Designing an antibody Fv against an AraC family regulator

A loop phenylalanine, with several aspartates nearby, is the landmark of this site on an AraC family transcriptional regulator from Bacillota.

Target: MERVVSFYVDCRAPEEVAWNLMRSWVTQNITDYKARRYIGCAPKGHHPDGDEHHSNEDIGSHEYMAQMFIFEDEGKNDTFFNADICEAPVGLFLVGDVVMNEFNDDGTIDIGTSMQKAYGVMAECLKDMGDYEFELKERPYFEEHIFSNEWFNGKGDLAGFKLWLPIRKI

Starting Fv: VH: EVKLLESGPGLVQPSQTLSLTCTVSGFSSKKYLNSWVRQPPGKGLEWIAAISYKGKTYYNSALKSRLSINRDTSKSQVFLKMNSLQTEDTAIYFCTRLDFSGKRDYWGPGTMVTVSS VL: DIQMTQSPPSLSASLGDKVTITCQASQDIFVDLAWYQQKPGKAPRQLIRYADKLMLGTPSRFSGSGSGRDFSFSISNVASEDIASYYCLQALNLFTFGAGTKLEIK

Structure prediction before any mutation:
Amino acid sequence: MERVVSFYVDCRAPEEVAWNLMRSWVTQNITDYKARRYIGCAPKGHHPDGDEHHSNEDIGSHEYMAQMFIFEDEGKNDTFFNADICEAPVGLFLVGDVVMNEFNDDGTIDIGTSMQKAYGVMAECLKDMGDYEFELKERPYFEEHIFSNEWFNGKGDLAGFKLWLPIRKI
Amino acid sequence: EVKLLESGPGLVQPSQTLSLTCTVSGFSSKKYLNSWVRQPPGKGLEWIAAISYKGKTYYNSALKSRLSINRDTSKSQVFLKMNSLQTEDTAIYFCTRLDFSGKRDYWGPGTMVTVSS
Amino acid sequence: DIQMTQSPPSLSASLGDKVTITCQASQDIFVDLAWYQQKPGKAPRQLIRYADKLMLGTPSRFSGSGSGRDFSFSISNVASEDIASYYCLQALNLFTFGAGTKLEIK
């Protein structure tokens, strides 16, 4: 049974907080933290307008969960109250690479468009498989982060990005 | 409508064991941390112990050898025991619960514990 | 264990002032710092977590900033209901309160 350390955060811009907590934890508790698999999701999928910096009336607040795969006996004696050692997400997933070659006008990567294109490719792949369908209404999708080595020092960015789309056999 | 209420002995003698109960009602969130925090008269706050919704426990390092925190989820109760009481343990003892989903914390009114001969 | 040094221990302000309270951690705690308010005779209340994220119901005149070891808490436009003691709390590794700051209104 696969296990994860999980950081659940509910606030404005929760992704930054969750991943900072994760970085702090793994650098203190895991020897080979750069070689591990990191996934995240918004469990309820509640980005009503995609604007995370709305007013302080809690508009733009949402849940986020950063997770990293761990071995069975890791993390037993940690003292971080936010670190939840639990089972990895269950069920089947179709996993696909996100090709990050779409850009905004300012030259930054357009993650949203890149993900939409990856979804399209994966949907065609699923049709070719024939016996499976997406479960996106029943289960959340996950995003796998492949971090640069510099990210663990607070300086770098993503080196890669994958989508985990939930599926079931027909 | 969330309520926390501490109950305890009031007056205890040195070397005795303190037993405190926190009863929680009206709370519906699934993810939380329940803590005990004390405050000696006229002094600041000191965190003592915590137990998470999954039952994981955390203790103030200086007090850990004297502390035990437990829960009964069926009765919505959290318990604190502190052995070998001294006069310095005289304080108001608060039960508090941090609700991760609601972005809010809840506190009881506190219960005074006096350790005196 | 992580030590928290909070200053000043007390502070006197006029209505409408801006006041600032600081906490310094003995080691890097990233953003895992909360601020609490305790009004006289009442239980504490968490106002801010993760250094700068307001809890539900916290007025916008309260703010926090900082990361690493050095953190600040500010009240803009101080009101009479702000008479209280204020505490920081590190929550990275176990939990440690600062010694507190008592705010009085002139």
């Amino acid at each position: 049974m696969e296990r994860v350390v999980s950081f659940y955060v509910d606030c404005r811009a929760p992704e930054e907080v969750a991943w900072n907590l994760m970085r702090s934890w793994v650098t203190q508790n895991i020897t080979d933290y750069k070689a591990r698999r990191y996934i995240g999701c918004a469990p309820k999928g509640h980005h009503p307008d995609g604007d995370e910096h709305h007013s302080n009336e809690d508009i733009g607040s949402h849940e986020y969960m950063a997770q990293m795969f761990i071995f069975e006996d890791e993390g037993k004696n940690d003292t971080f109250f936010n670190a939840d050692i639990c089972e990895a997400p269950v069920g089947l997933f179709l996993v696909g690479d996100v090709v990050m070659n779409e850009f905004n006008d300012d030259g930054t990567i357009d993650i949203g468009t890149s993900m939409q294109k990856a979804y399209g490719v994966m949907a065609e792949c699923l049709k070719d498989m024939g016996d499976y369908e997406f479960e996106l209404k029943e289960r959340p999708y996950f995003e796998e982060h492949i971090f640069s080595n510099e990210w663990f020092n607070g300086k770098g960015d993503l080196a890669g990005f994958k989508l985990w789309l939930p599926i079931r056999k027909i | 409508e969330v309520k926390l209420l501490e109950s305890g002995p009031g007056l205890v003698q040195p070397s005795q064991t303190l037993s405190l109960t926190c009863t929680v009602s009206g709370f519906s969130s699934k993810k939380y941390l329940n803590s005990w925090v004390r405050q000696p008269p006229g002094k600041g706050l000191e965190w003592i112990a915590a137990i998470s919704y999954k039952g994981k426990t955390y203790y103030n390092s200086a007090l850990k050898s004297r502390l035990s925190i437990n829960r009964d989820t069926s009765k919505s109760q959290v318990f604190l025991k502190m052995n070998s009481l001294q006069t310095e343990d005289t304080a108001i003892y608060f039960c508090t619960r941090l609700d991760f989903s609601g972005k809010r914390d809840y506190w009881g009114p506190g219960t005074m514990v006096t350790v005196s001969s | 264990d992580i030590q928290m040094t909070q200053s000043p221990p007390s502070l006197s302000a006029s209505l409408g002032d801006k006041v600032t309270i600081t906490c310094q951690a003995s080691q890097d705690i990233f953003v895992d710092l909360a601020w609490y308010q305790q009004k006289p005779g009442k239980a504490p209340r968490q106002l801010i977590r993760y250094a700068d994220k307001l809890m539900l119901g916290t007025p916008s005149r309260f703010s926090g900033s900082g990361s690493g070891r050095d953190f600040s808490f500010s009240i803009s436009n101080v009101a009479s209901e702000d008479i209280a003691s204020y505490y920081c709390l590190q929550a990275l590794n176990l939990f440690t309160f600062g010694a507190g700051t008592k705010l009085e209104i002139k």

All structures and outcomes here are predicted, not measured. HC and LC mark the antibody's heavy and light chains, residues without a chain label belong to the target, and numbering is sequential along each chain.

The phenylalanine is Phe81, initially surrounded by HC Leu33, HC Tyr58, HC Phe100, LC Ala91 and LC Phe95. Each variant is compared with the parent sequence, meaning the best design so far.

1. HC Lys31 to Arg with HC Ser52 to Lys ranks higher and becomes the parent sequence. Neither original residue has a steady contact. The arginine rests on Tyr8, while the new CDR-H2 lysine packs against Phe81, hydrogen bonds to the Phe81 and Ala83 backbones and pairs with Asp84. A long cation plausibly suits those carbonyls and the acid, though either mutation could be responsible.

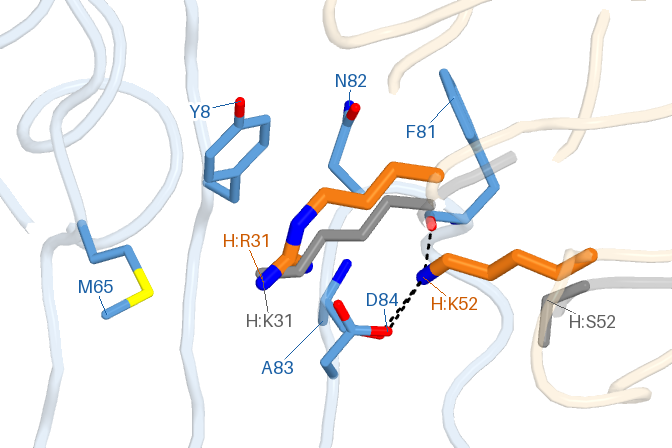
HC Ser52 to Lys and HC Lys31 to Arg, old side chains gray and new ones orange, with target Tyr8, Phe81 and Asp84 in blue. In every panel, a dashed line is a polar contact in that particular model; only those that persist from model to model count as bonds in the text.

2. HC Arg31 to Tyr with LC Asp32 to Trp is a large predicted loss. In the parent, the arginine touches Tyr8 and the CDR-L1 aspartate meets Leu21 and Asn82. The variant cannot be placed reliably on the target, so contacts offer no explanation.

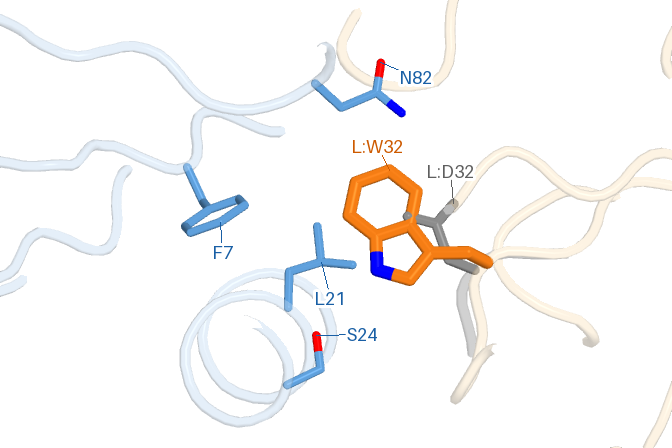
LC Asp32 to Trp, with Leu21, Ser24 and Asn82.

3. LC Lys53 to Glu with LC Ala91 to Pro ranks far higher, and both carry forward. The CDR-L2 lysine lies against Cys11 and Val17. Glutamate keeps Cys11, hydrogen bonds to the Arg12 backbone and forms a salt bridge with its side chain. The proline, like the alanine, only grazes Phe81. Charge matching is the likelier explanation, but it is not tested alone.

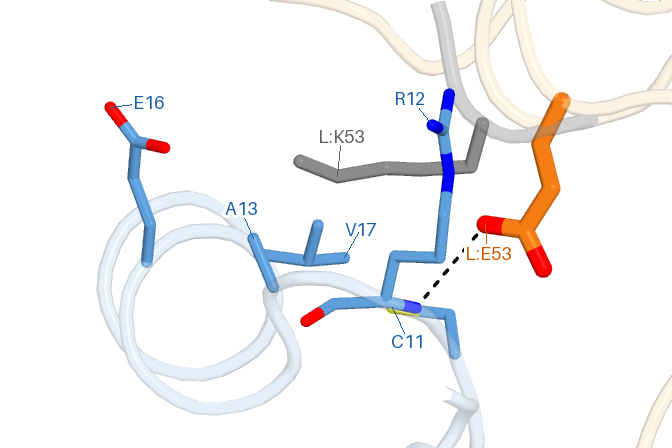
LC Lys53 to Glu, with Cys11, Arg12 and Val17.

4. LC Arg49 to Gly with LC Tyr50 to His is predicted to destabilize the complex. Glycine gives up the framework arginine's contact with Cys11 and its hydrogen bond to the Asp10 backbone. Tyrosine covers Val9, Cys11 and Val17, whereas histidine just brushes the last two, probably leaving this nonpolar patch less buried.

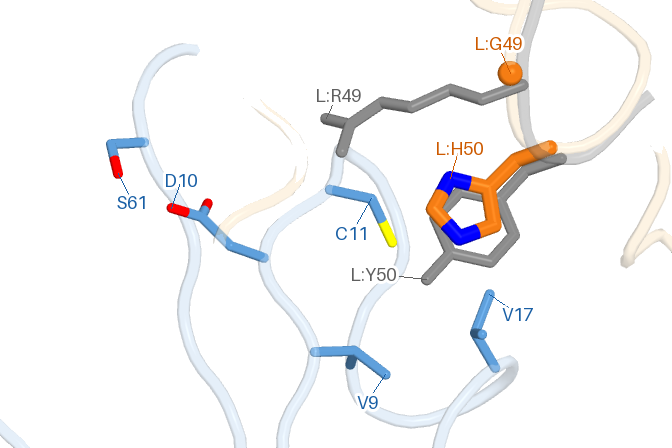
LC Arg49 to Gly and LC Tyr50 to His, with Val9, Asp10, Cys11 and Val17.

5. LC Phe30 to Tyr with LC Glu53 to Tyr ranks far lower. LC Tyr30 gains hydrogen bonds to Glu16 and Asn20 on the helix but leaves Val17. LC Tyr53 touches Cys11 and Ser61 but abandons Arg12, and LC Arg49 loses Asp10 and Cys11. The new bonds apparently cannot offset these losses.

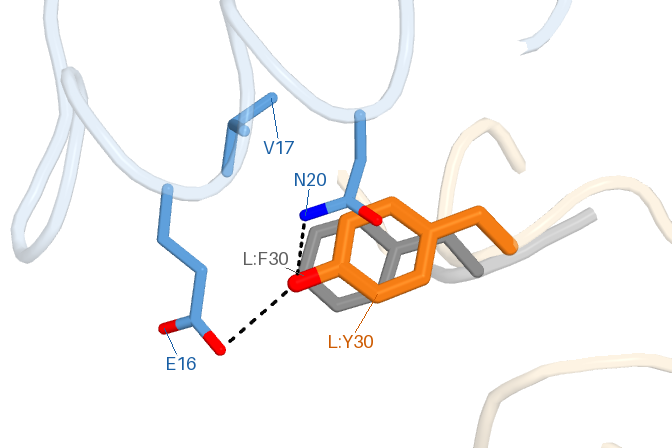
LC Phe30 to Tyr, with Glu16, Val17 and Asn20.

6. LC Leu92 to Ile with LC Asn93 to Phe is computed to be unfavorable. Both CDR-L3 positions still meet Phe80, and isoleucine adds Leu21. However, phenylalanine cannot make asparagine's hydrogen bonds to Gln28 and Thr79, and the backbone bond between LC Leu94 and Thr79 also disappears. Polar pairing seems worth more here than extra hydrophobic surface.

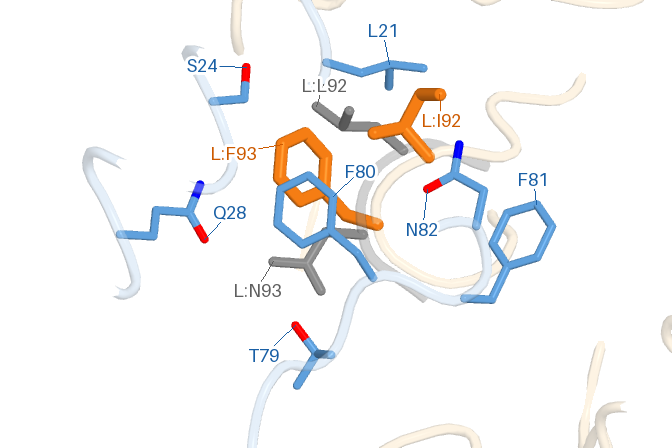
LC Leu92 to Ile and LC Asn93 to Phe, with Leu21, Gln28, Thr79 and Phe80.

7. LC Asp32 to Tyr with LC Tyr50 to Val gives a large predicted loss. Where aspartate only skims Leu21, tyrosine packs against Val17 and Leu21 and hydrogen bonds to Asn82. Valine, though, hardly reaches Cys11 and loses Val9 and Val17. Uncovering that patch may be the cost, or an aromatic ring may fit poorly at LC 32.

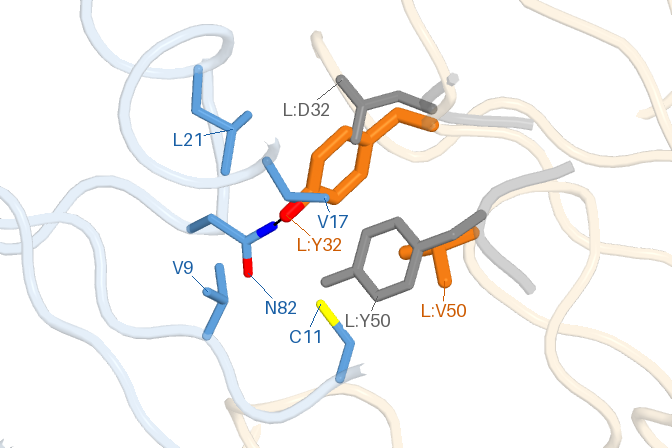
LC Asp32 to Tyr and LC Tyr50 to Val, with Cys11, Val17, Leu21 and Asn82.

8. LC Phe30 to Asn with LC Asn93 to Leu is predicted to destabilize the complex strongly. LC Asn30 keeps Asn20 and bonds to Arg23, but loses the ring's contacts with Glu16 and Val17. Leucine sits against Thr79 and Phe80 without the hydrogen bonds to Gln28 and Thr79. Both the helix and the loop appear less well matched.

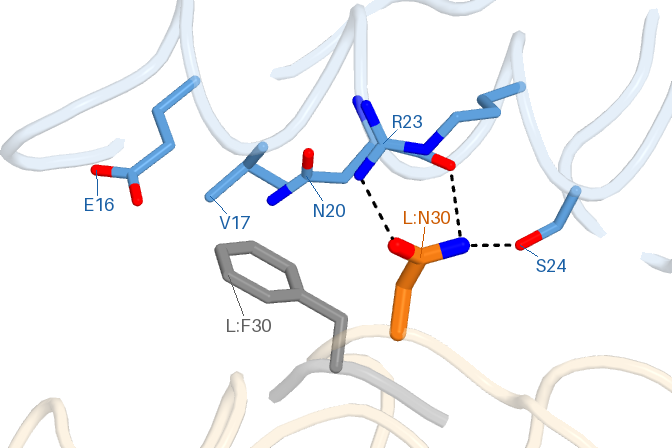
LC Phe30 to Asn, with Val17, Asn20 and Arg23.

9. HC Gly102 to Thr with LC Asp32 to Met is a predicted gain and becomes the parent sequence. Methionine settles against Leu21, which aspartate hardly reaches, a sensible pairing of nonpolar side chains. HC 102 in CDR-H3 has no steady contact before or after, although threonine could affect loop shape, so the credit stays open. Elsewhere, HC Arg31 gains His47 and Asp51, while HC Tyr53 and HC Lys54 release Asp84.

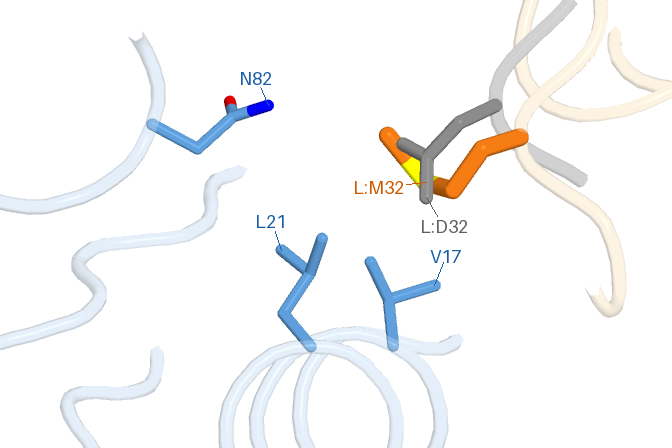
LC Asp32 to Met, with Val17, Leu21 and Asn82.

10. LC Glu53 to Gly with LC Leu94 to Ile ranks lower. Isoleucine preserves leucine's packing and backbone bond with Thr79. Glycine removes a like-charge approach to Asp58, but also the contacts with Cys11 and Arg12, including the backbone hydrogen bond. Those contacts probably outweigh the repulsion.

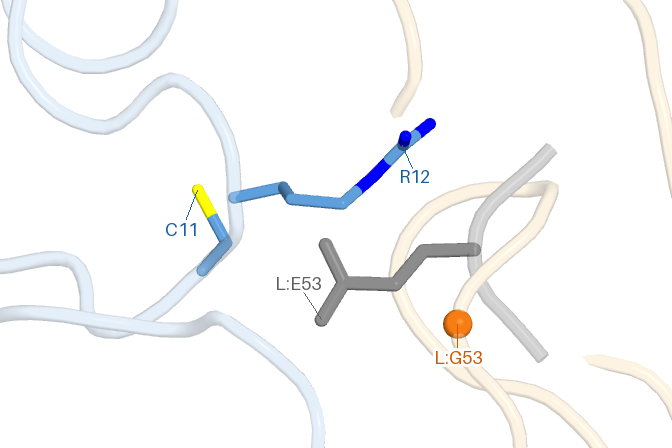
LC Glu53 to Gly, with Cys11 and Arg12.

11. HC Tyr58 to Phe with HC Phe100 to Leu ranks about level, so the parent sequence stays. HC Phe58 retains Thr79 and Phe81 and adds Phe80, suggesting that the hydroxyl is dispensable. Leucine makes only glancing contact with Phe81 where the ring packed against it, a change that is either cheap or compensated.

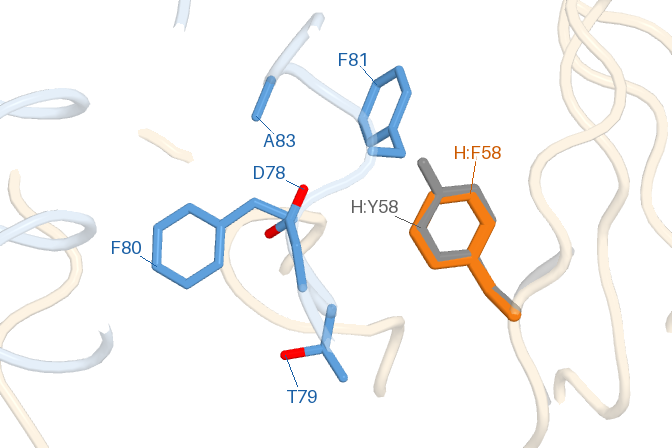
HC Tyr58 to Phe, with Thr79, Phe80 and Phe81.

12. HC Phe100 to Leu with LC Leu94 to Pro is computed to be unfavorable. The leucine again draws back from Phe81. Proline has no amide hydrogen to donate, and the backbone bond to Thr79 vanishes along with most of the packing there. Since variant 11 tolerates the same leucine, proline is the likelier cause.

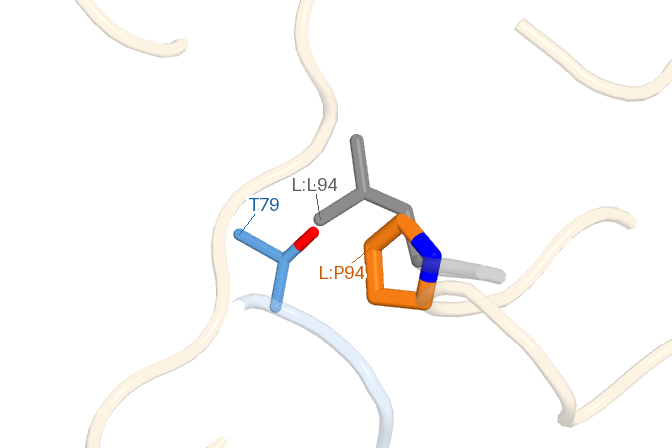
LC Leu94 to Pro, with Thr79.

13. HC Lys52 to Trp with HC Tyr58 to Met is a predicted loss. Tryptophan lies against Phe81 and Asn82 but forfeits lysine's backbone hydrogen bonds and Asp84 salt bridge. Methionine keeps Thr79 and trades Phe81 for Phe80. Bulk seems a poor substitute for charge, though HC Arg31 also loses His47 and Asp51.

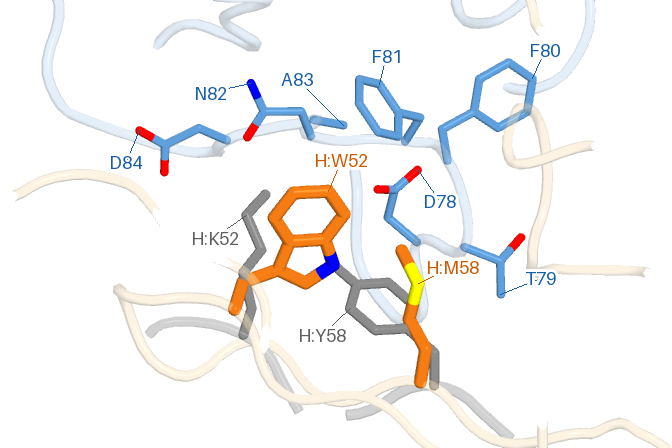
HC Lys52 to Trp and HC Tyr58 to Met, with Thr79, Phe81 and Asp84.

14. HC Leu98 to Phe with LC Asn93 to Ser ranks lower. The CDR-H3 leucine touches Phe81, whereas the larger ring finds no steady contact. Serine keeps Thr79 and Phe80 but appears too short for Gln28. Either could matter, as could the lost salt bridge between HC Lys52 and Asp84.

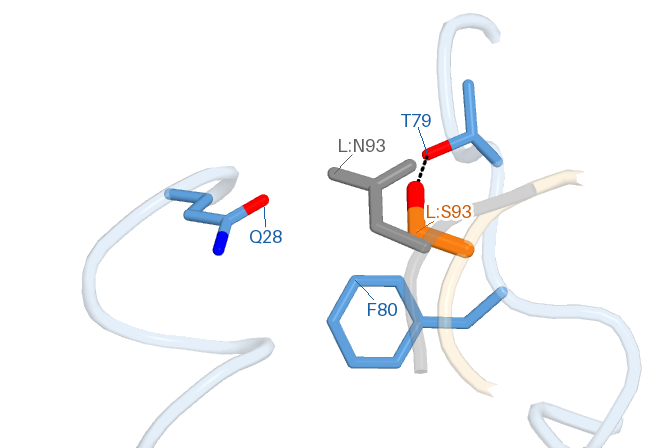
LC Asn93 to Ser, with Gln28, Thr79 and Phe80.

15. HC Leu98 to Phe with HC Phe100 to Tyr is predicted to destabilize the complex. HC Phe98 again misses Phe81, and tyrosine exchanges packing against that residue for a hydrogen bond to its backbone. HC Trp47 now touches Phe81, and HC Arg31 loses His47 and Asp51, suggesting that the added bulk rearranges the interface.

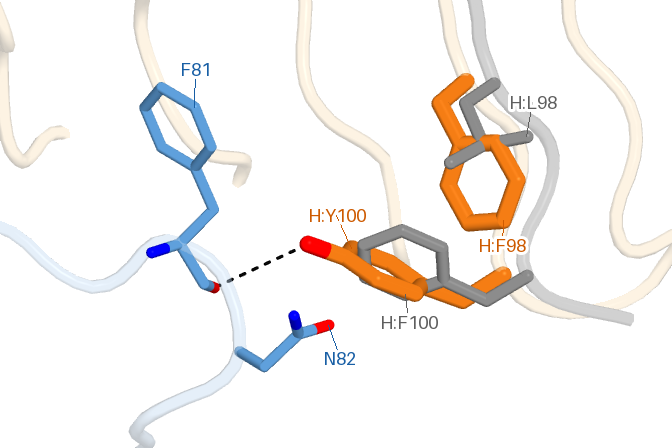
HC Leu98 to Phe and HC Phe100 to Tyr, with Phe81 and Asn82.

16. HC Tyr58 to Arg with HC Ser101 to Tyr is computed to be highly unfavorable. Arginine bonds to the Asp78 and Thr79 backbones but drops the Phe81 contact. The new tyrosine reaches His53, His54 and Ser55 at the expense of serine's hydrogen bond to Asp51, which HC Arg31 also releases. Phe81 and Asp51 may simply be the more valuable partners.

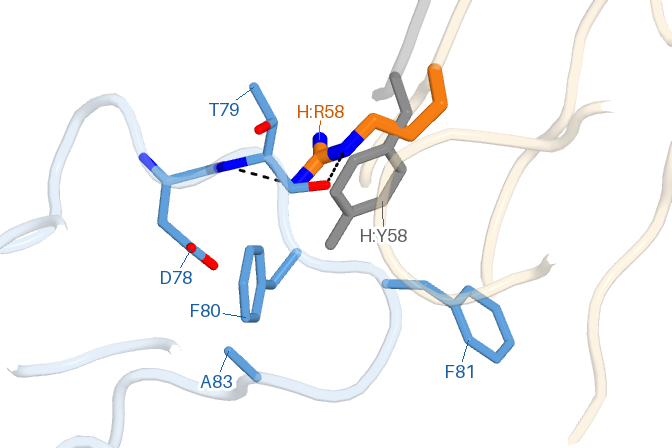
HC Tyr58 to Arg, with Asp78, Thr79 and Phe81.

17. HC Lys52 to His with HC Ser101 to Lys ranks lower. Neither new residue engages the target steadily, so their predecessors' bonds to Phe81, Ala83, Asp84 and Asp51 are gone. Histidine probably lacks the reach and charge, and placing lysine near an acid does not guarantee a salt bridge.

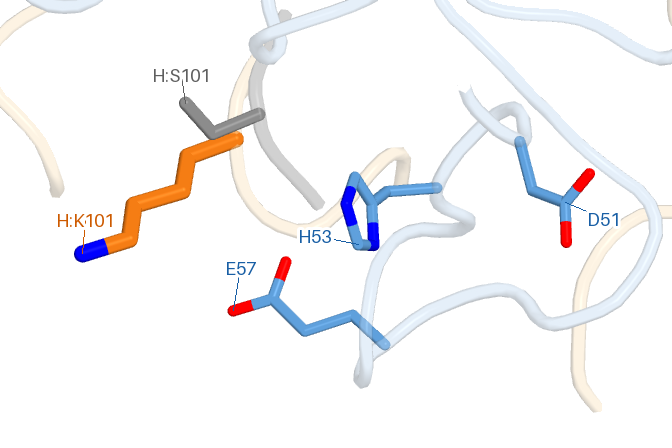
HC Ser101 to Lys, with Asp51, His53 and Glu57.

The best design is variant 9, which ranks far above the start and has a confidently predicted interface. It carries HC Lys31 to Arg, HC Ser52 to Lys, HC Gly102 to Thr, LC Asp32 to Met, LC Lys53 to Glu and LC Ala91 to Pro.

Final Fv: VH: EVKLLESGPGLVQPSQTLSLTCTVSGFSSKRYLNSWVRQPPGKGLEWIAAIKYKGKTYYNSALKSRLSINRDTSKSQVFLKMNSLQTEDTAIYFCTRLDFSTKRDYWGPGTMVTVSS VL: DIQMTQSPPSLSASLGDKVTITCQASQDIFVMLAWYQQKPGKAPRQLIRYADELMLGTPSRFSGSGSGRDFSFSISNVASEDIASYYCLQPLNLFTFGAGTKLEIK

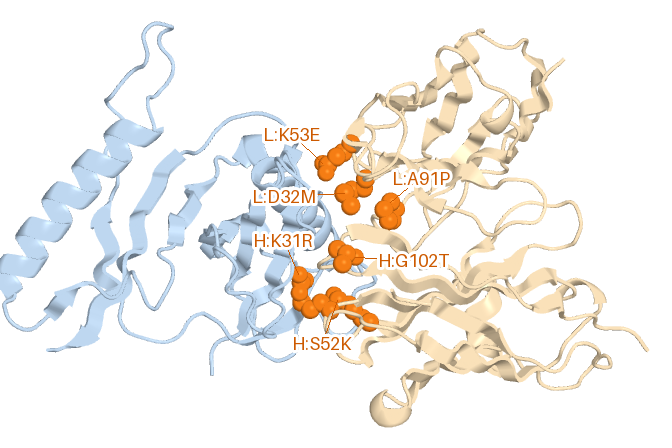
The final complex, with the target pale blue, the binder pale orange and side chains that differ from the start as orange spheres.

Because the mutations come in pairs, preferences at single positions are inferences. The predictions favor a nonpolar pocket for Phe81, built from HC Leu33, HC Leu98, HC Phe100, LC Phe95 and an aromatic ring at HC 58. Around it they favor cations facing the aspartates: HC Arg31 for Asp51, HC Lys52 for Asp84 and the adjacent backbone, HC Lys56 for Asp78 and HC Lys103 for Asp10. Small, polar HC Ser101 also serves Asp51.

On the light chain, they favor LC Phe30, LC Met32 and LC Tyr50 over the surface formed by Cys11, Val17 and Leu21. The polar anchors are LC Arg49 at Asp10, LC Glu53 at Arg12, LC Asn93 at Gln28 and Thr79, and the LC 94 backbone at Thr79. They argue against aromatic rings at LC 32 or HC 98, smaller residues at LC 50, proline at LC 94, and trading a well-placed hydrogen bond for bulk.